Client: The target is a winged helix-turn-helix transcriptional regulator from a Chloroflexota bacterium: MVVHQPVREPPPAKQGKTRRRAAHREGKRGNWSLLSAQGRVLFYVAVCPDSPVEEIARNLDLTERAVWGVVRDLRHHGMIHLSKRGRRHHYVINLDAPFLHPTVRGLTLRPVLGEIAAWAFTQRPEVCDS

My starting design is an antibody Fv: VH: EVQLVQSGPELKKPGASVKVSCKASGYTRTTPLINWVRQAPGQGLEWMGWIFTSLGLPTYADDFKGRFVFSLDTSVSTAYLQISSLKAEDTAVYYCERRGKITNWGQGTLVTVSS VL: DIQVTQSPSSLSASVGDRVTITCITSTDIGSNLNWYQQKPGKVPKLLISGASTLQPGVPSRFSGSGSGTDFTLTISSLQPEDVATYYCLQYYSLLFTFGQGTKVEIK

The predicted pose of the binder on its target:
Amino acid sequence: MVVHQPVREPPPAKQGKTRRRAAHREGKRGNWSLLSAQGRVLFYVAVCPDSPVEEIARNLDLTERAVWGVVRDLRHHGMIHLSKRGRRHHYVINLDAPFLHPTVRGLTLRPVLGEIAAWAFTQRPEVCDS
Amino acid sequence: EVQLVQSGPELKKPGASVKVSCKASGYTRTTPLINWVRQAPGQGLEWMGWIFTSLGLPTYADDFKGRFVFSLDTSVSTAYLQISSLKAEDTAVYYCERRGKITNWGQGTLVTVSS
Amino acid sequence: DIQVTQSPSSLSASVGDRVTITCITSTDIGSNLNWYQQKPGKVPKLLISGASTLQPGVPSRFSGSGSGTDFTLTISSLQPEDVATYYCLQYYSLLFTFGQGTKVEIK
Repeated sequence: MVVHQPVREPPPAKQGKTRRRAAHREGKRGNWSLLSAQGRVLFYVAVCPDSPVEEIARNLDLTERAVWGVVRDLRHHGMIHLSKRGRRHHYVINLDAPFLHPTVRGLTLRPVLGEIAAWAFTQRPEVCDS
Repeated sequence: EVQLVQSGPELKKPGASVKVSCKASGYTRTTPLINWVRQAPGQGLEWMGWIFTSLGLPTYADDFKGRFVFSLDTSVSTAYLQISSLKAEDTAVYYCERRGKITNWGQGTLVTVSS
Repeated sequence: DIQVTQSPSSLSASVGDRVTITCITSTDIGSNLNWYQQKPGKVPKLLISGASTLQPGVPSRFSGSGSGTDFTLTISSLQPEDVATYYCLQYYSLLFTFGQGTKVEIK
């Protein structure tokens, strides 16, 4: 199963012809991701809904501030809710929220996140344990 | 540590319904996936399906689509198996099972269906 | 769906014997196969995950091997406490399948 779609063209943010800059740091990889930060956080908490912000930030290579901003945005648009379970926050996905894409109508998060979770847990049943 | 504690044995007549519970305890995190497994008397293990606790989404093996419904009450960390229109061939021990870093089984719930 | 054929359905062996149980799958499942032990009157117990990974607390006389379609559980020296029914489970597909089970008894 392909987890993300193939890249067809390089990211446009590079300063291609300005070569006066210091040598590009060797050993750094492109931080390319198929999904936006919003998508990445949404998929993460759909699979691991009890994850602390520190773990989400670390595993997605985001700052904690960025993760909180994304969580706030997802809550504002009705994609998730927070609840308390004992002393921990628990993310609750609104599975009926629309998956807004111009090529589809009526698609919700339900089948999309269901498929992601199915593959995550069949292949890595321990994925949320650490 | 995580334990799965199931509800007690049930004696039912054909046509009735039953709801088996499976409570997870020892909570540091939500158990990600609960499997349901059936074992008829003297028979082998049958995988019935699973439910994702994160999303509340069930998946059923073909033979268990219809009368078998998996559900959750996350407020009490409990998964349920409901069987409607009970038949004699539903007589079995029903197990819940958690897959994760450590695999745990509930103790089993005997459901007996007889006239 | 993926079919799993376990053999033999039963066997009887002496204490100390090497015991071999096989599972054959209808399609290549990589190493996505577990082995379970169920002693009489008890709940099942996971022995081996990922075809070959021995679980904590499981005696070293148990081993698993194979990948693809052919898998083997081996008990190098059968002990009286190994009397049980053994099951394999494929989990490559989203619809899991148990083998039919192998009942192991002492002669």

How does it sit on the target?

Consultant: All structures and binding outcomes here are computed, not measured. H: and L: mark the binder's heavy and light chains, each numbered sequentially; unprefixed residues are the target's.

In CDR-H2, H:L55 nestles among hydrophobic A46, I93, L95 and L113, while H:F52 covers helix residues A117, A118 and F121. CDR-L3 meets that helix around T122. CDR-H1 reaches D50 and F121, and CDR-H3 reaches P125 and D129.

Client: The first trial is L:G30S, at a CDR-L1 glycine with no lasting target contact. How would binding shift?

Consultant: It is predicted not to shift. Nearby L:N32 gains a hydrogen bond to Q123, but the serine itself stays unengaged. The starting design stands.

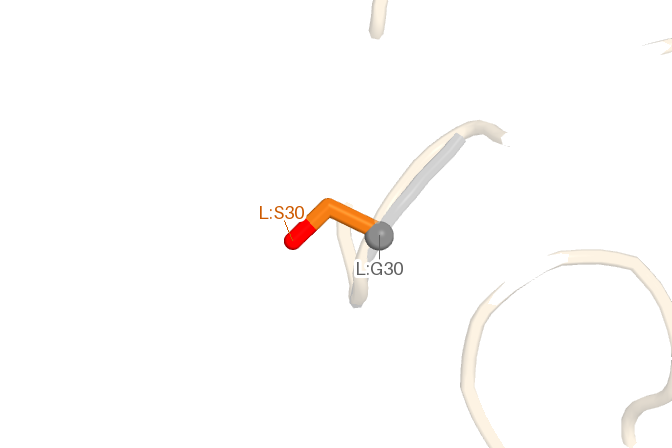
L:G30S, with the old residue gray, the new one orange, and no target residue (otherwise blue) near enough to draw. Each close-up shows one of several predicted models, with close polar atoms joined by dashes; only those that persist from model to model count as bonds in the text.

Client: In CDR-H1, H:P32 rests on F121. If I order H:P32S, should it bind better or worse?

Consultant: Better, by prediction, making this the best design so far. Serine only grazes F121, but H:T31 now packs there and hydrogen-bonds to the V47 backbone. H:R29 takes over the D129 salt bridge from H:R98, and some CDR-H2 packing is lost. Removing proline may let the loop settle more favorably.

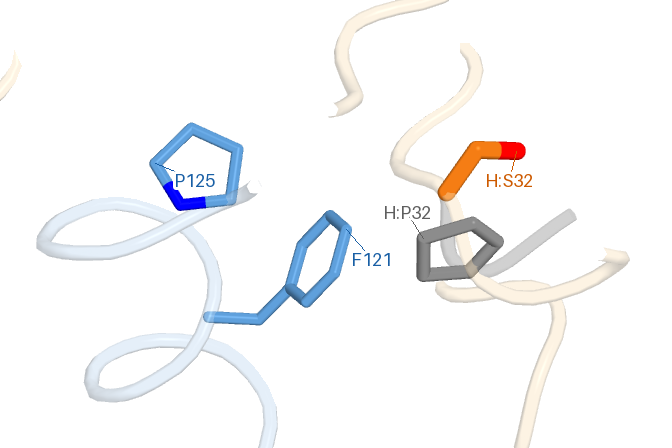
H:P32S beside target F121 and P125.

Client: H:R99 hydrogen-bonds to the T122 backbone, L:N32 bonds to Q123, and L:F96 leans on T122. What would you expect from H:R99H, L:N32L and L:F96Y together?

Consultant: Weaker predicted binding, so none is kept. The new side chains merely brush the helix, and H:R29 loses D129. Lost hydrogen bonds may be responsible, though no replacement is isolated.

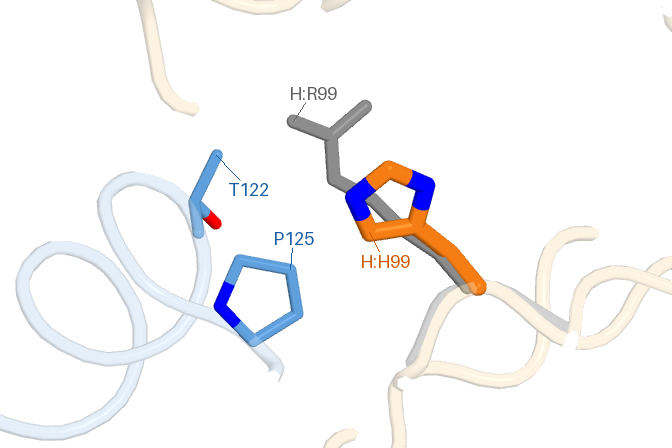
H:R99H beside target T122 and P125.

Client: H:L57 in CDR-H2 touches L95 and G114. In what direction, if any, would H:L57I move binding?

Consultant: Predicted binding stays put, so leucine remains. Isoleucine touches the same residues, probably because its size and hydrophobicity are so similar.

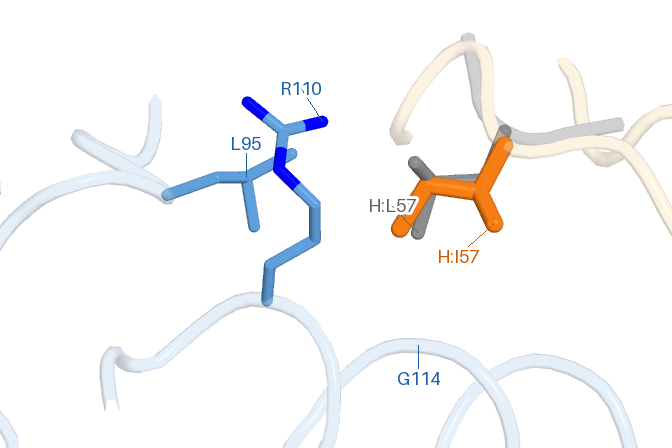
H:L57I with target L95, R110 and G114.

Client: H:R29 in CDR-H1 forms salt bridges with E55 and D129 and bonds to the C128 backbone, but lies near positive R88. True or false: H:R29F would impair recognition.

Consultant: True in the prediction, so arginine stays. Phenylalanine finds no stable partner, and H:T31 lets go of V47 and F121. Arginine's polar contacts apparently outweigh any repulsion from R88.

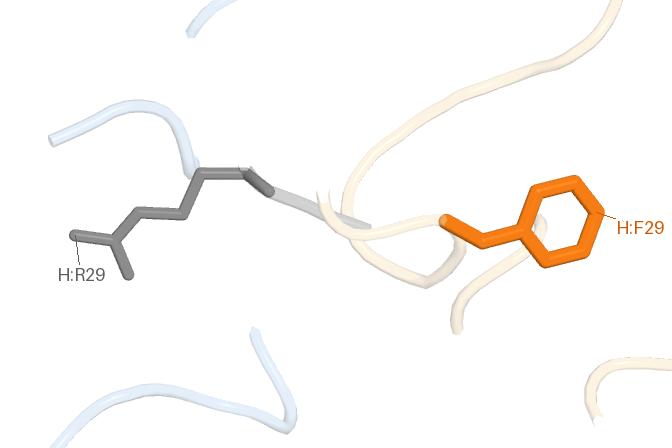
H:R29F, with no target residue near enough to draw.

Client: H:L33 contacts T122, H:L55 sits among A46, I93 and L95, and H:G100 skims F121 and P125. How would binding shift with H:L33V, H:L55S and H:G100N?

Consultant: It is predicted to weaken greatly, and all are discarded. The pose is too uncertain to assign contacts. Putting small, polar serine against the hydrophobic patch is one possible cause.

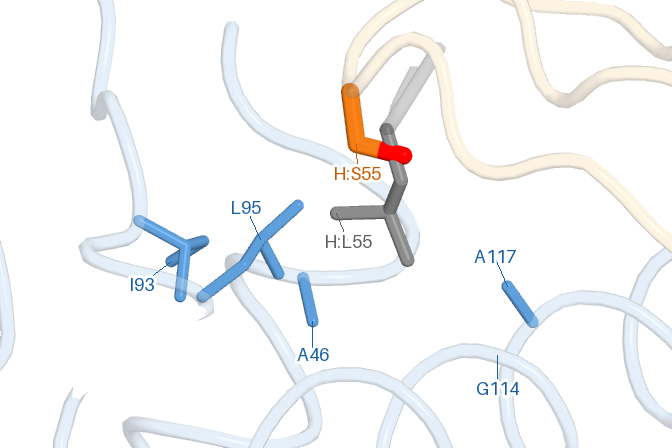
H:L55S with target A46, I93 and L95.

Client: H:T31 bonds to the V47 backbone and touches F121 and C128; H:F52 covers A117, A118 and F121; H:K101 lies against E126 and D129. Would a variant with H:T31S, H:F52I and H:K101R bind better or worse?

Consultant: Better; predicted binding improves, and this becomes the best design so far. Serine retains only F121, while isoleucine and arginine keep their predecessors' partners. H:L55 regains L113, and H:R99 adds P125 packing and a bond to the F121 backbone, although contacts such as the H:R29 bridge to D129 disappear. The fit may be snugger, but the credit belongs to the group.

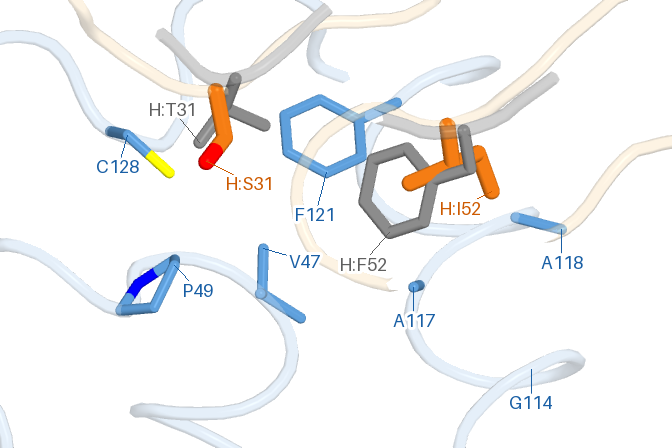
H:T31S and H:F52I with target V47, A117, A118, F121 and C128.

Client: In CDR-L3, the backbone of L:Y91 hydrogen-bonds to Q123. What, if anything, would L:Y91L do to binding strength?

Consultant: I expect it to weaken binding, so tyrosine stays. Leucine hardly reaches T122, the Q123 bond goes, and H:R99 loses its bonds to F121 and T122. The aromatic ring may help position both loops.

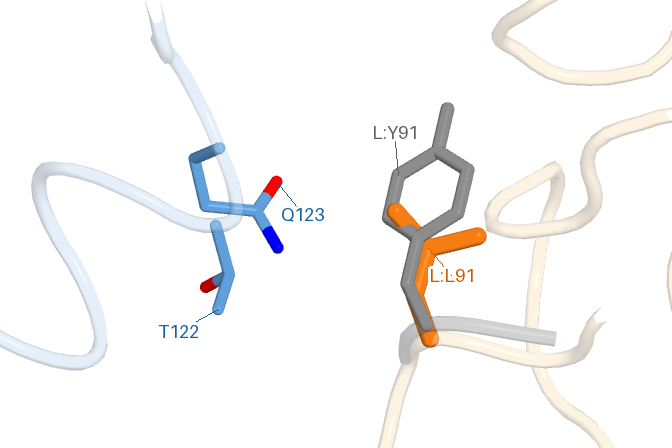
L:Y91L beside target T122 and Q123.

Client: L:N32 now only brushes Q123. Which way, if any, would L:N32S move binding?

Consultant: Neither way, by prediction, and it is not adopted. Serine brushes Q123 too, suggesting little was at stake.

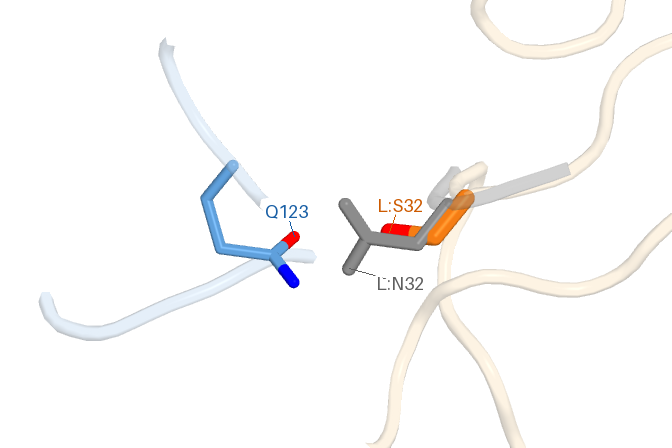
L:N32S beside target Q123.

Client: H:R99 in CDR-H3 bonds to the backbone of F121 and T122 and rests on P125. True or false: H:R99L would impair recognition.

Consultant: True, as modelled, so arginine remains. Leucine only skims F121 and P125, and L:Y91 loses its Q123 bond. The likely reason is that leucine's side chain cannot donate hydrogen bonds to carbonyls at the helix end.

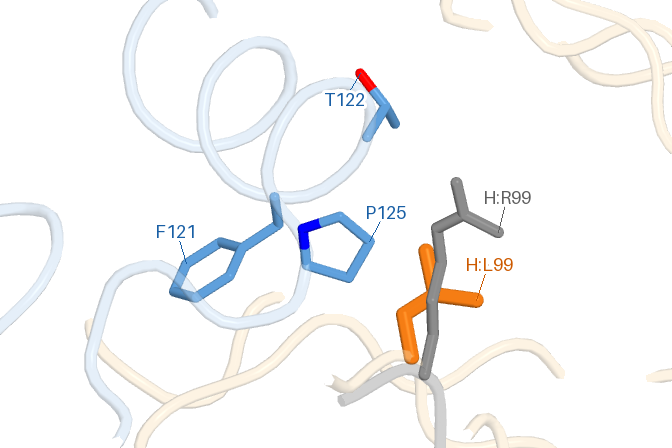
H:R99L with target F121, T122 and P125.

Client: H:L57 touches L95, H:G100 grazes P125, and H:R101 lies against E126 and D129. How would binding shift with H:L57W, H:G100I and H:R101Y?

Consultant: Predicted binding falls sharply, so none carries forward. Tryptophan trades L95 for R110, P111 and G114, isoleucine makes only glancing contact, and tyrosine leaves the acidic residues. H:L55 also loses I93. Added bulk and lost positive charge could both contribute.

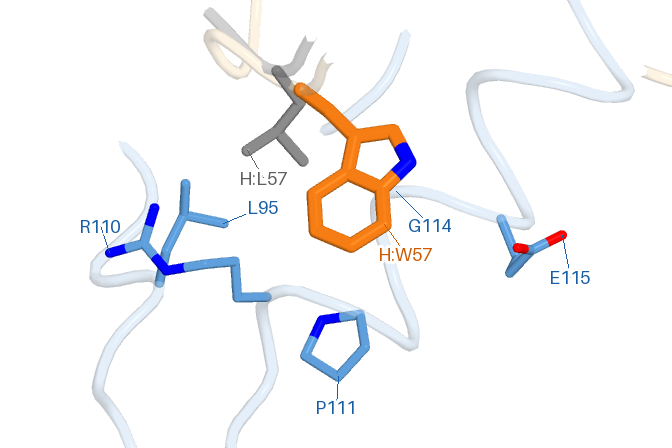
H:L57W with target L95, R110, P111 and G114.

Client: H:S54 bonds to the A46 backbone and touches P49, while H:R99 and L:Y91 bond to the helix end. Would H:S54F, H:R99H and L:Y91L together bind better or worse than the best design so far?

Consultant: Far worse, by prediction, and they are dropped. Phenylalanine meets P49 and H90, but the hydrogen bonds at the replaced positions vanish, and H:L55 loses A46, I93 and L113. The ring may pry CDR-H2 away, though L:Y91L is unfavorable even alone.

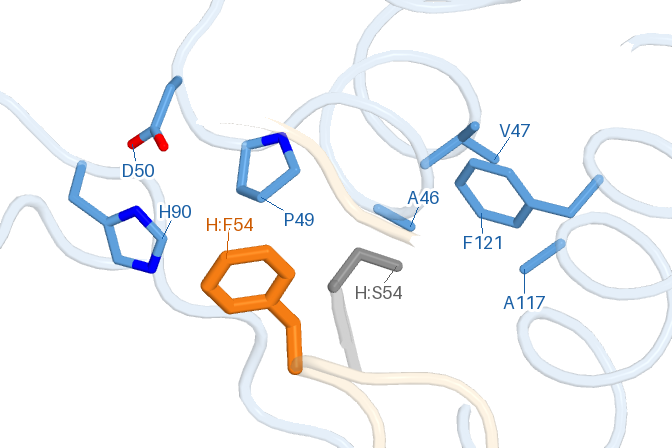
H:S54F with target A46, P49 and H90.

Client: H:I52 covers A117, A118 and F121, L:L94 touches A118, and L:F96 touches T122. What would you expect from H:I52D, L:L94K and L:F96Q?

Consultant: Weaker computed binding, so the design is unchanged. Lysine keeps A118 and gains a salt bridge to E115, but aspartate retains only F121, glutamine scarcely meets T122, and H:R99 loses its hold. This helix face seems to prefer nonpolar partners.

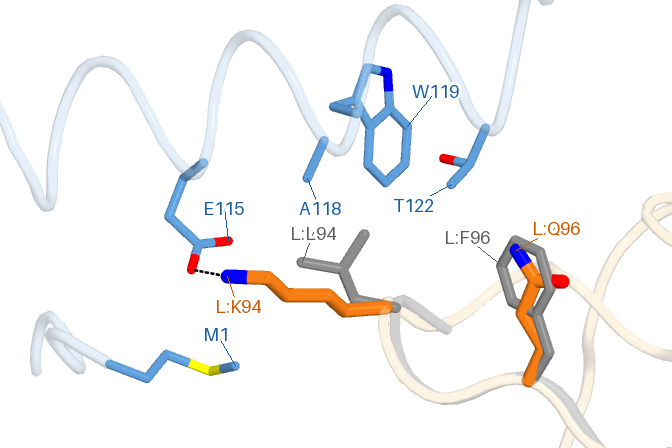
L:L94K and L:F96Q with target E115, A118 and T122.

Client: H:R99 holds F121, T122 and P125, H:R101 meets E126 and D129, and L:Y91 bonds to Q123. In what direction would H:R99H, H:R101P and L:Y91F move binding?

Consultant: Downward, in the prediction, so these are left out. Phenylalanine preserves the Q123 bond, and histidine keeps T122 and P125 but loses the F121 bond. Proline only grazes P125 and E126. Giving up arginines near an acidic loop plausibly matters, though the effects cannot be separated.

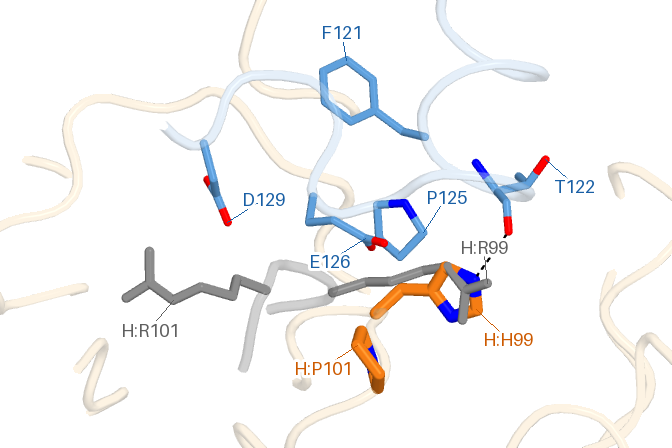
H:R99H and H:R101P with target F121, T122, P125, E126 and D129.

Client: H:L55 contacts A46, I93, L95 and L113, H:L57 touches L95, and L:Y91 bonds to Q123. True or false: H:L55N, H:L57P and L:Y91Q would impair recognition.

Consultant: True, and the predicted loss is large, so none is retained. No reliable pose emerges to explain it. Asparagine may suit the hydrophobic patch poorly, and proline may distort CDR-H2.

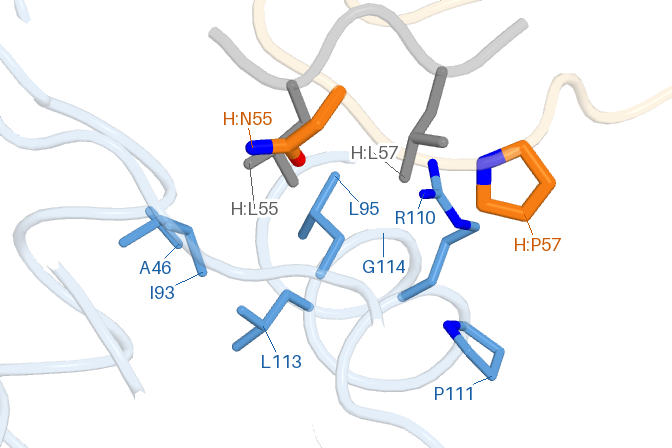
H:L55N and H:L57P with target A46, I93, L95 and L113.

Client: L:L94 in CDR-L3 rests on A118. How would binding shift with L:L94Y?

Consultant: No shift is predicted, so leucine stays. Tyrosine keeps A118 and adds M1, while L:Y91 loses its Q123 bond, perhaps an even trade.

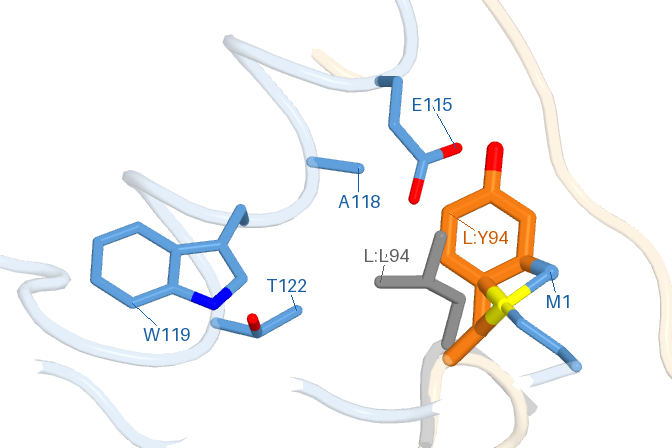
L:L94Y with target M1, A118 and W119.

Client: Which design is best overall?

Consultant: The one carrying H:T31S, H:P32S, H:F52I and H:K101R: VH: EVQLVQSGPELKKPGASVKVSCKASGYTRTSSLINWVRQAPGQGLEWMGWIITSLGLPTYADDFKGRFVFSLDTSVSTAYLQISSLKAEDTAVYYCERRGRITNWGQGTLVTVSS VL: DIQVTQSPSSLSASVGDRVTITCITSTDIGSNLNWYQQKPGKVPKLLISGASTLQPGVPSRFSGSGSGTDFTLTISSLQPEDVATYYCLQYYSLLFTFGQGTKVEIK

It is predicted to bind far better than the start, with moderate confidence in the modelled interface.

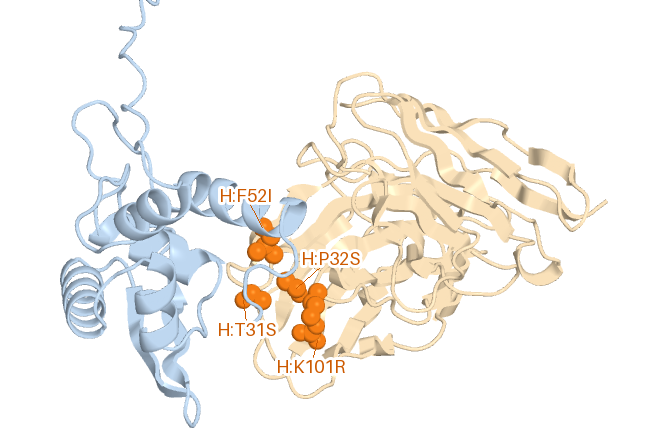
The final complex, with the target pale blue, the binder pale orange and side chains that differ from the start as orange spheres.

Client: What does this target want from a binder?

Consultant: The predictions favor hydrophobic packing bordered by hydrogen bonds. That means leucine at H:55 against A46, I93, L95 and L113, leucine or isoleucine at H:57, and a small donor, H:S54, for the A46 backbone. Nonpolar H:L33, H:W50, H:I52, L:L94 and L:F96 cover the helix from A117 to T122, with serine preferred over proline at H:32.

At the helix end, they favor arginine at H:99 for the backbone carbonyls, an aromatic residue at L:91, and a positive side chain at H:101 beside E126 and D129. They disfavor leucine at H:99 or L:91, and phenylalanine at H:29, although H:R29 is not among the final design's main contacts. Polar replacements on the hydrophobic surfaces and bulky rings at H:54 or H:57 also look best avoided, though that evidence comes only from combined replacements.